The target is a TnsA endonuclease N-terminal domain-containing protein from a gammaproteobacterium. The site spans a set of strands and adjoining loops, together with a neighboring helix, and mixes exposed hydrophobic side chains with basic ones.

Target sequence: MASKFHQSFFHPNNPKKYVGKGSIKMRSSWETTFAMFCDNDPNVLEWASESIRIPYFNPLTRKKTTYVPDFLVRYKDARGKEVVELVEIKPYKQSVFEGRQNQKQKEVVAVNHAKWKAAQMFCKAKGIQFRVVTEKELYRK

Starting binder, a helical minibinder of 91 residues: MSLREFIEDHNNDFREFEKDGDKAKSAVVAIYFAAYLDASEEEADELIRKAIKEIGSREEIKKAVKAFLKLYGEDNEELRKFLKRIEEIEQ

Computed backbone of the complex, before any changes:
Amino acid sequence: MASKFHQSFFHPNNPKKYVGKGSIKMRSSWETTFAMFCDNDPNVLEWASESIRIPYFNPLTRKKTTYVPDFLVRYKDARGKEVVELVEIKPYKQSVFEGRQNQKQKEVVAVNHAKWKAAQMFCKAKGIQFRVVTEKELYRK
Amino acid sequence: MSLREFIEDHNNDFREFEKDGDKAKSAVVAIYFAAYLDASEEEADELIRKAIKEIGSREEIKKAVKAFLKLYGEDNEELRKFLKRIEEIEQ
Repeated sequence: MASKFHQSFFHPNNPKKYVGKGSIKMRSSWETTFAMFCDNDPNVLEWASESIRIPYFNPLTRKKTTYVPDFLVRYKDARGKEVVELVEIKPYKQSVFEGRQNQKQKEVVAVNHAKWKAAQMFCKAKGIQFRVVTEKELYRK
Repeated sequence: MSLREFIEDHNNDFREFEKDGDKAKSAVVAIYFAAYLDASEEEADELIRKAIKEIGSREEIKKAVKAFLKLYGEDNEELRKFLKRIEEIEQ
């Protein structure tokens, strides 16, 4: 069974679509769900996992460090045009500030926003798209 | 350009950026350029003045922005506008 998840590795049915290097490691069922979509959807032409490094400033540590978004995908949109999109998979709660968040939860959101601002800048400079995908988008079947 | 070529070109550029860049100054540029892109014209100049002050010199911020131009592409319109405004702004 080609798309079956093994504990730490993803095995695509359509390995020619995958353009990253080495084995494909999944950190959660959410990334596995997205990888299965990339592998199986005929509009997805190429994809890679954890392939792009982006510098960002971590506001908590006040240090420059590196962000690696979850996926890079080339696909045909509804109009048949090719799009390249950098994708981050993140729980909705870790993507927004909410009134009942404790200090640690607010810090996670702040770091995520710093990473995503850097990714937005990178994507704009490269002429590609950036998208944060939450569980709300992943499980809309 | 294929997605594989895109990834390989970027990875090469990122390695050079990490070798050449001052990490603290690169962080300042990343923060202020991101804010600059969303700013009104008046706010944009204030952001540039703050970035120059935080790095400590106009020449040092110019060097840091040029490192980003190498990483993103020398013809990046928005980075070149940012660099030009850094060069022209009155302190």

Every structure here is predicted, and every verdict on binding is computed from those structures rather than measured.

At the outset, the binder's first helix lies along the strands, from the target's Val19 and Leu72 to its Ile52, Arg53 and Pro55. The second helix reaches the target's Phe57, Lys64 and Lys117, and the fourth meets the target helix around Met121, Phe122 and Lys126. Each mutant is made from the incumbent, the best design so far, and compared with it.

## Mutant 1: H10F

Binding with H10F is predicted to worsen. His10, in the binder's first helix, packs against the target's Ile52 and Phe122 and hydrogen bonds to the backbone of Arg53. Phenylalanine keeps the packing, but its ring has no polar atom to make the bond. That loss probably explains the result, even though the binder's Asn11 picks up a bond to the backbone of the target's Ser51.

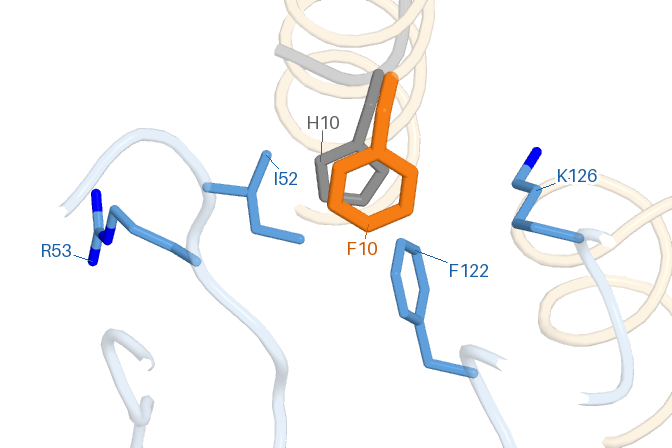
H10F beside the target's Ile52, Arg53, Phe122 and Lys126, with the old side chain gray, the new one orange and target residues blue. Throughout, dashed lines are the polar contacts of just the one model drawn; the text counts only contacts that most of the models share.

## Mutant 2: F14N

With F14N in place, the binder is expected to bind far more weakly. Phe14, one turn further along the first helix, rests on the target's Arg53 and Pro55. With asparagine there, the complex has no reliable pose, so there are no new contacts to interpret. Presumably a small amide cannot replace the broad face that a ring offers these residues.

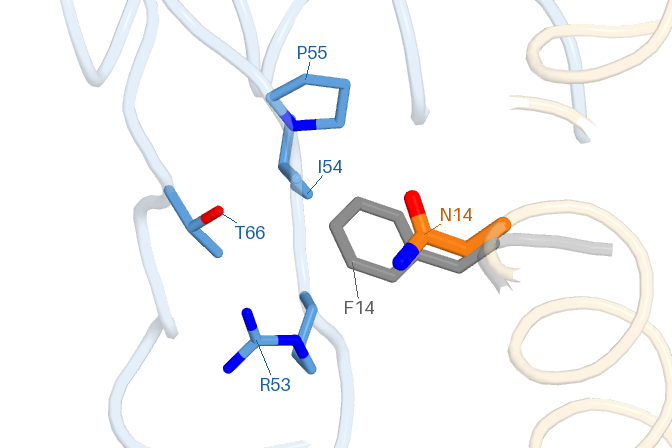
F14N with the target's Arg53, Ile54, Pro55 and Thr66.

## Mutant 3: L71E

L71E should come out behind the incumbent in predicted binding. Leu71, in the binder's fourth helix, packs on the target's Pro55, while its backbone hydrogen bonds to Lys126. Glutamate only grazes Lys126, and the binder's Glu18 loses its salt bridge to the target's Lys64. A nearby lysine is apparently poor compensation for putting a charge where a hydrophobic contact belongs.

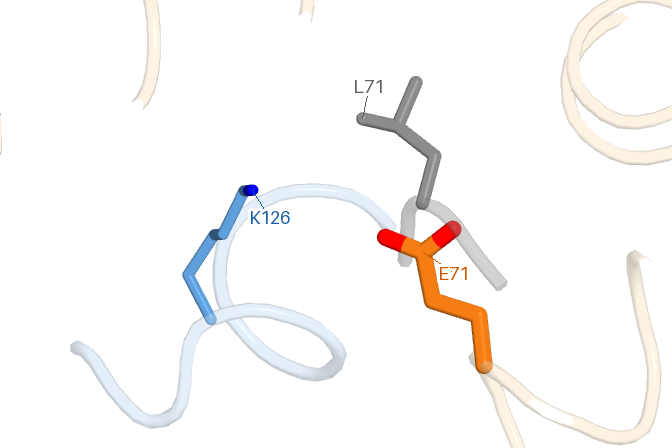
L71E near the target's Lys126, with the old binder laid onto the new pose.

## Mutant 4: R4S

Predicted binding holds with R4S. Arg4, near the start of the binder's first helix, leans on the target's Val19. Serine hardly reaches that residue, and the other contacts stay put, so the arginine's packing seems to contribute little. The incumbent keeps Arg4.

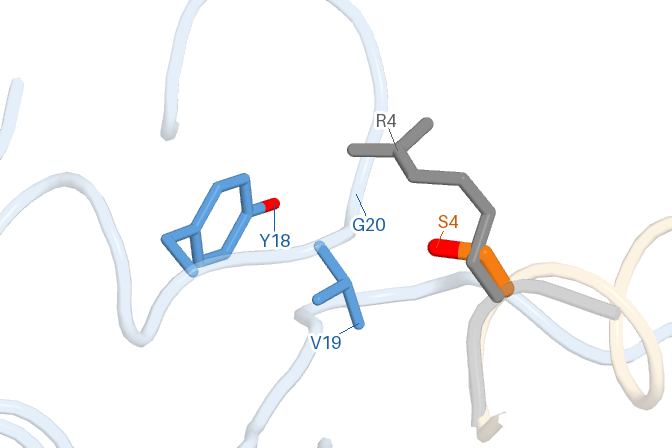
R4S beside the target's Tyr18, Val19 and Gly20.

## Mutant 5: A27S and E54I

With A27S and E54I together, the binder plausibly binds worse, according to the prediction. Ala27, in its second helix, packs against the target's Phe57 and Lys64, whereas serine merely brushes Lys64. Position 54, in the binder's third helix, makes no consistent target contact with either side chain. The lost packing is a reasonable suspect, but the replacements come as a pair and neither can be assigned the cost.

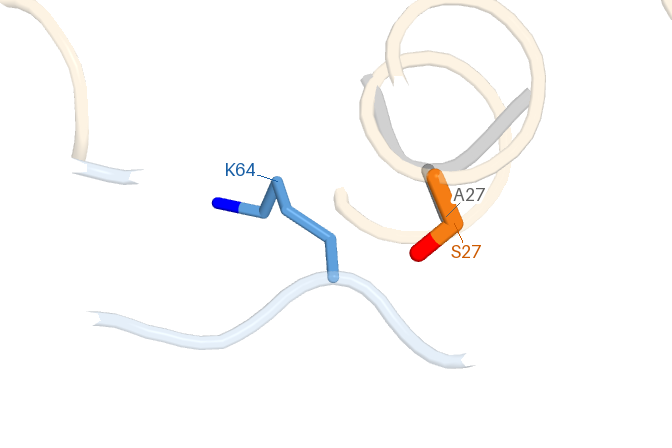
A27S near the target's Lys64, with the old binder superposed on the new pose.

## Mutant 6: A27L

A27L is expected to fall behind the incumbent. Where the binder's Ala27 touches the target's Phe57 and Lys64, leucine meets Pro55 and Phe122 instead. The binder's Glu18 and Lys23 both let go of Lys64 as well. The larger side chain seems to be accommodated by rearranging the interface, at a cost that its new hydrophobic contacts do not repay.

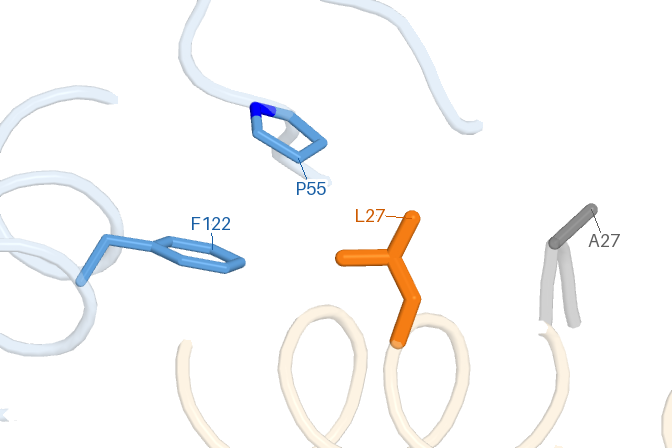
L27 of the A27L mutant with the target's Pro55 and Phe122, the old binder laid onto the new pose.

## Mutant 7: G21S

Modelled binding improves with G21S. Gly21 lies in the loop after the binder's first helix and has no stable contact with the target. Serine just reaches the target's Lys64, which now packs against the binder's Phe17 instead of Ala27. These small changes do not clearly explain the gain, though replacing glycine may steady the loop. This mutant becomes the incumbent.

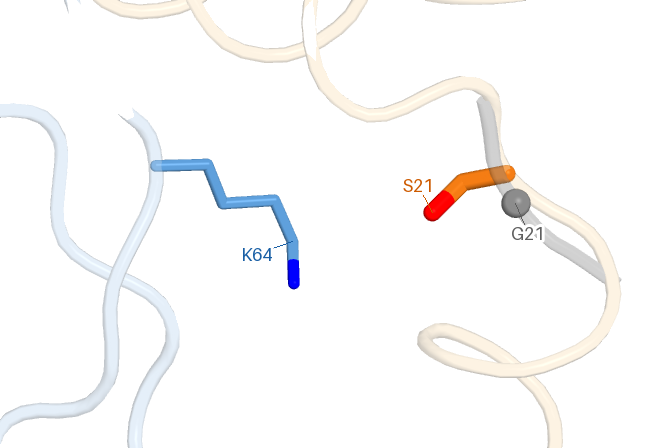
G21S beside the target's Lys64.

## Mutant 8: S26N and D75N

With S26N and D75N in place, the binder is predicted to bind far better. Ser26, in its second helix, scarcely touches the target's Lys64, but the longer asparagine hydrogen bonds to that residue's backbone. The binder's Phe33 leaves the target's Met121 and, along with Ala34, gains contact with Phe57. Binder position 75, in a loop, has no lasting target contact before or after.

The new bond is an attractive explanation, since it could fix the second helix against the target's main chain, but the gain belongs to the pair. Both replacements are carried forward alongside G21S.

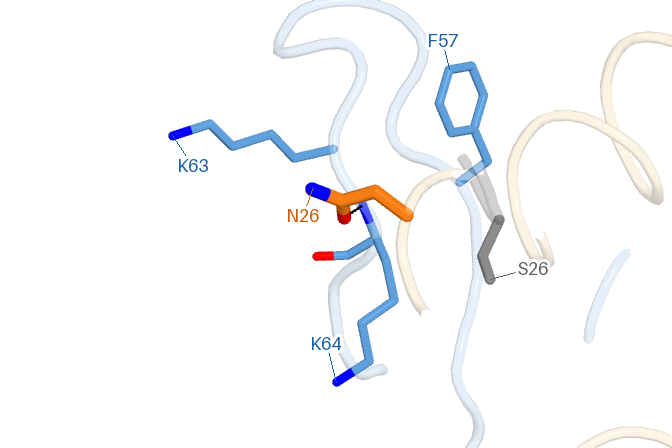
S26N with the target's Phe57, Lys63 and Lys64.

## Mutant 9: F14E

F14E should finish far behind the incumbent in computed binding. The binder's Phe14 now covers the target's Arg53, Pro55 and Thr66, and glutamate retains only the Arg53 contact, without forming a salt bridge. The binder's Phe68 also loses Pro55. As with asparagine, removing the ring is the likely problem, and a charge opposite to the arginine's does not rescue it.

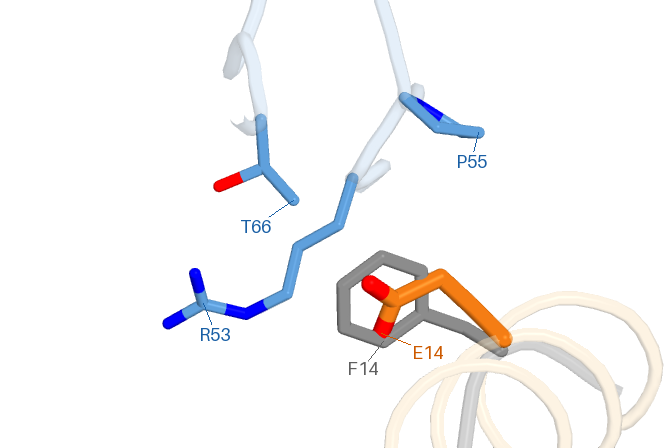
F14E with the target's Arg53, Pro55 and Thr66.

## Mutant 10: H10F

Predicted binding worsens when H10F is made in the current incumbent. The binder's new phenylalanine packs against the target's Ile52, Arg53 and Phe122, but again lacks histidine's hydrogen bond to the Arg53 backbone. The same result in a different background suggests that satisfying this backbone group matters more than extra nonpolar contact.

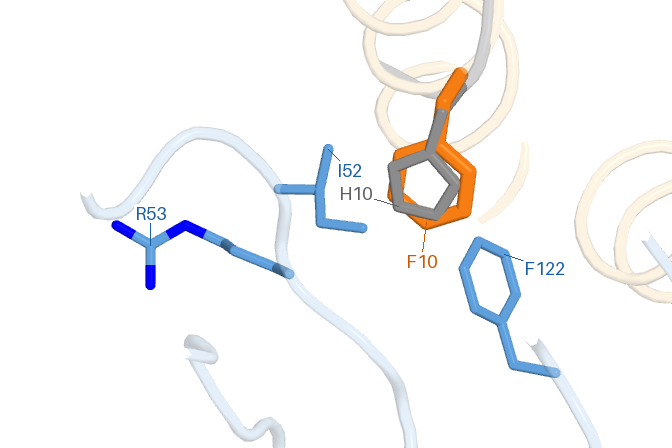
H10F among the target's Ile52, Arg53 and Phe122.

## Mutant 11: D38V

With D38V, the binder is expected to bind about as well as before. Asp38, in its second helix, forms a salt bridge with the target's Lys117, while valine makes no persistent contact. Exposed ion pairs often yield little because water solvates the separated charges well, and that may apply here. Asp38 stays.

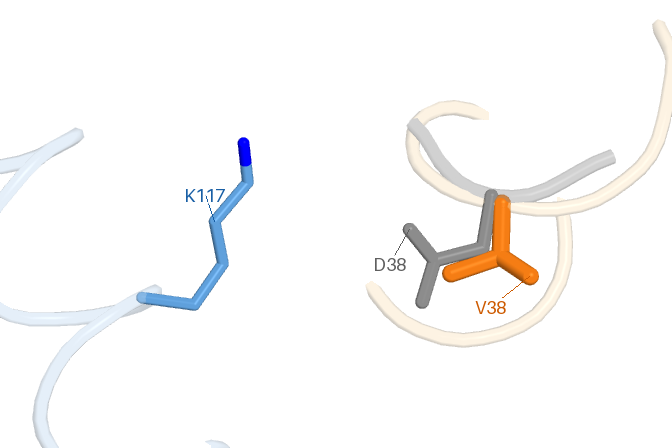
D38V opposite the target's Lys117.

## Mutant 12: F33Y and K70Y

F33Y with K70Y is predicted to trail the incumbent by a wide margin. Phe33, in the binder's second helix, packs against the target's Tyr56, Phe57 and Ala118. Tyrosine gives these up and hydrogen bonds to the target's Arg62. In the fourth helix, position 70 loses its glancing contact with the target's Lys126, and the binder's Leu37 also comes off Met121. The added hydroxyl may be unwelcome in the hydrophobic patch, but K70Y could share the blame.

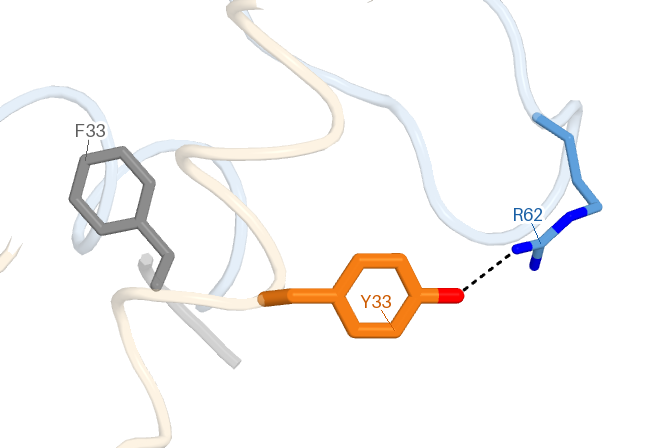
F33Y with the target's Arg62, the old binder overlaid on the new pose.

## Mutant 13: L71E

Computed binding worsens sharply with L71E in this background. The incumbent's Leu71 still packs on the target's Pro55 and bonds through its backbone to Lys126, whereas the mutant has no dependable pose. Glutamate has the same backbone groups, so the likely cause is the loss of the nonpolar side chain that seats this part of the helix.

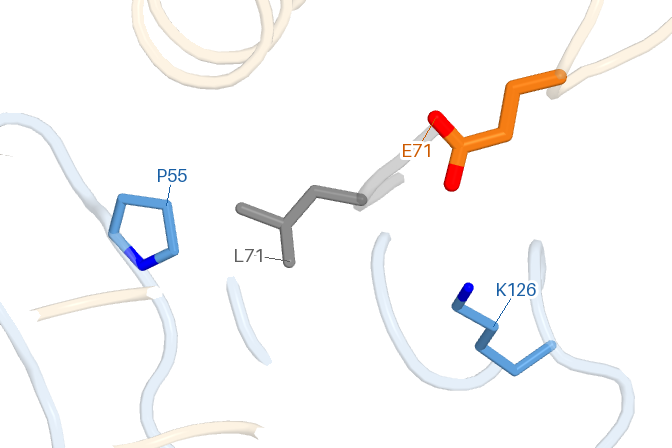
L71E near the target's Pro55 and Lys126, with the mutant laid onto the earlier design's pose.

## Mutant 14: Y32I

With Y32I in place, the prediction is for much weaker binding. Tyr32, in the binder's second helix, only skims the target's Met121. Isoleucine packs against it, as do the binder's Phe33 and Leu79. However, the binder's Asn26 loses its bond to the backbone of the target's Lys64, and Phe68 loses Pro55. The replacement may shift the helix toward Met121 at the expense of more useful contacts.

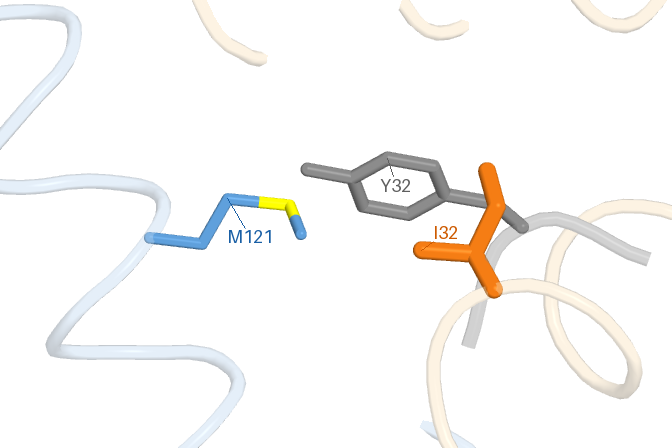
Y32I beside the target's Met121.

## Mutant 15: F68L

F68L should rank below the incumbent in predicted binding. Phe68, in the binder's fourth helix, packs on the target's Pro55, which leucine hardly reaches. The binder's Phe33 also leaves the target's Tyr56 and Phe57, gaining a backbone hydrogen bond to Lys117. Hydrophobicity alone seems insufficient here, and the ring's bulk may also support the neighboring packing.

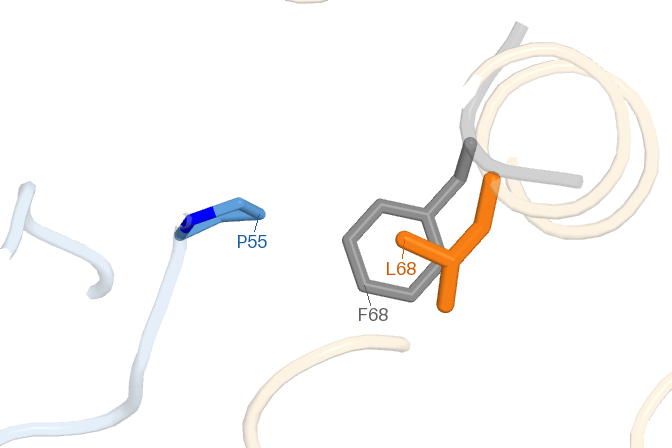
F68L next to the target's Pro55.

## Mutant 16: Y72H

Modelled binding holds with Y72H. Tyr72, in the binder's fourth helix, packs against the target's Ile54, Pro55, Met121 and Phe122, and hydrogen bonds to the backbones of Pro55 and Ala118. Histidine keeps only the packing on Met121 and Phe122. The contacts do not explain why so much can go at so little cost, though a ring against the target helix may be enough. The incumbent retains tyrosine.

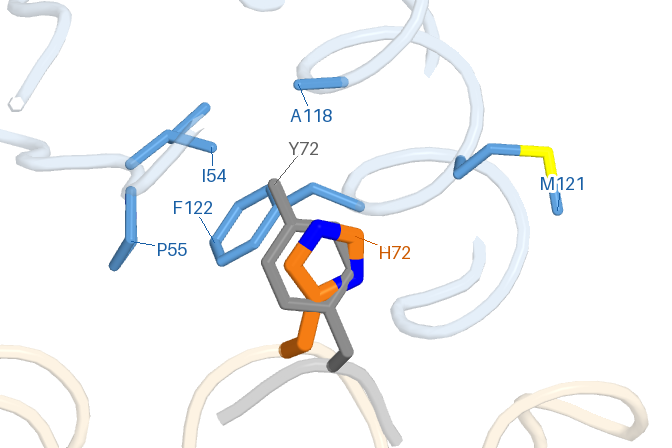
Y72H with the target's Ile54, Pro55, Ala118, Met121 and Phe122.

## Mutant 17: H10N

With H10N, the binder is expected to bind better. Asparagine gives up histidine's contact with the target's Phe122 but keeps both the Ile52 packing and the hydrogen bond to the Arg53 backbone. The binder's neighboring Asn11 now bonds to Arg53 too, although its Tyr72 loses the bond to the target's Ala118. Taken with H10F, this suggests that position 10 needs a hydrogen bonding group more than a ring. The mutant becomes the incumbent.

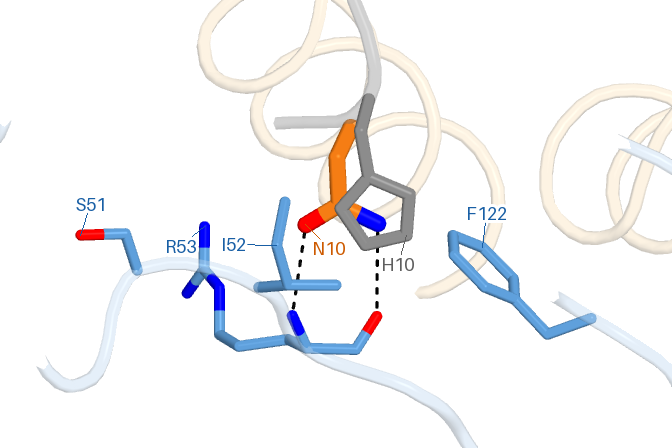
H10N with the target's Ser51, Ile52, Arg53 and Phe122.

## Mutant 18: F14H

F14H should come out level with the incumbent in predicted binding. Histidine preserves the packing of the binder's Phe14 on the target's Arg53, Pro55 and Thr66, and adds a hydrogen bond to Thr66 for no evident gain. Set beside asparagine and glutamate, it suggests that polarity is tolerable here provided the side chain is a flat ring. Phe14 is retained.

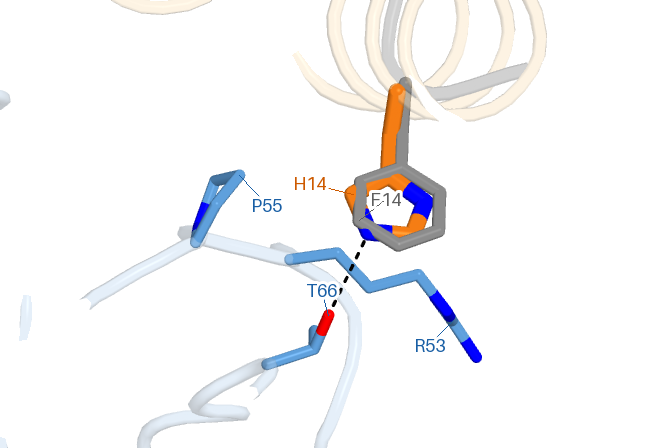
F14H against the target's Arg53, Pro55 and Thr66.

## Mutant 19: V29Q

Binding with V29Q is predicted to worsen greatly. Val29, in the binder's second helix, packs against the target's Tyr56, Phe57 and Lys64. Glutamine keeps the Lys64 contact but trades the aromatic packing for a hydrogen bond to the Tyr56 backbone. Meanwhile Lys64 loses both its salt bridge with the binder's Glu18 and its backbone bond with Asn26. The long polar side chain probably disturbs a close fit that valine supports.

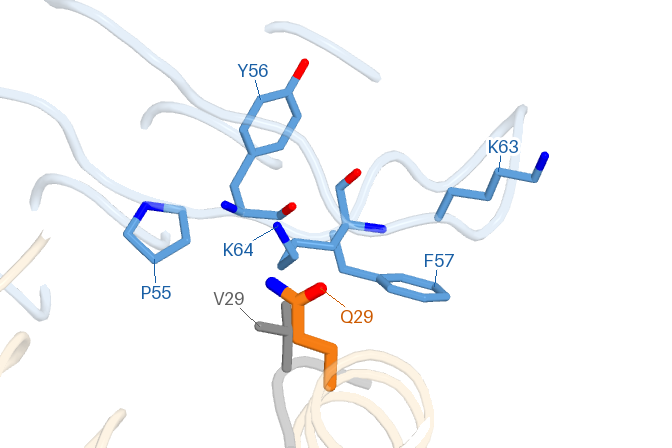
V29Q with the target's Pro55, Tyr56, Phe57, Lys63 and Lys64.

## The overall best design

The best design is mutant 17, which carries H10N, G21S, S26N and D75N. Its interface is modelled with confidence, and its predicted binding is far better than that of the start.

Final sequence: MSLREFIEDNNNDFREFEKDSDKAKNAVVAIYFAAYLDASEEEADELIRKAIKEIGSREEIKKAVKAFLKLYGENNEELRKFLKRIEEIEQ

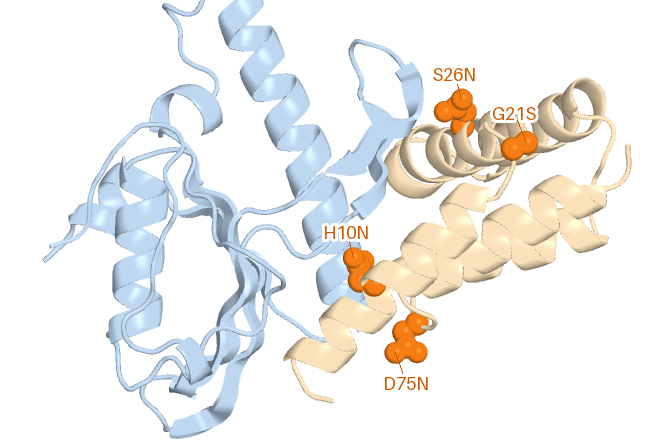
The final complex, with the target pale blue, the binder pale orange and the side chains that differ from the start as orange spheres.

## What this target wants

The predictions favor close packing over the target's Pro55, Tyr56 and Phe57. On the binder, that means an aromatic ring at position 14, either phenylalanine or histidine, together with Val29, Phe68 and Leu71. Phe33 belongs to the same patch, though it is changed only as part of a pair. The binder's Leu3, Phe6 and Ile7 pack around the target's Leu72, but no mutant tests them.

Around that packing, the predictions favor compact polar side chains that reach the target's backbone. The binder's Asn10 does this at Arg53, and its Asn26, introduced together with Asn75, does so at Lys64. Serine is preferred to glycine at binder position 21. There is latitude elsewhere, with serine tolerated at position 4, valine at 38 and histidine at 72.

They disfavor glutamate at binder positions 14 and 71 despite the basic target residues nearby, as well as asparagine at 14, phenylalanine at 10, leucine at 27 or 68, and isoleucine at 32 or glutamine at 29. In these models, a new contact is seldom worth having if it displaces the packing around the target's Pro55 and Phe57 or the hydrogen bonds to its backbone.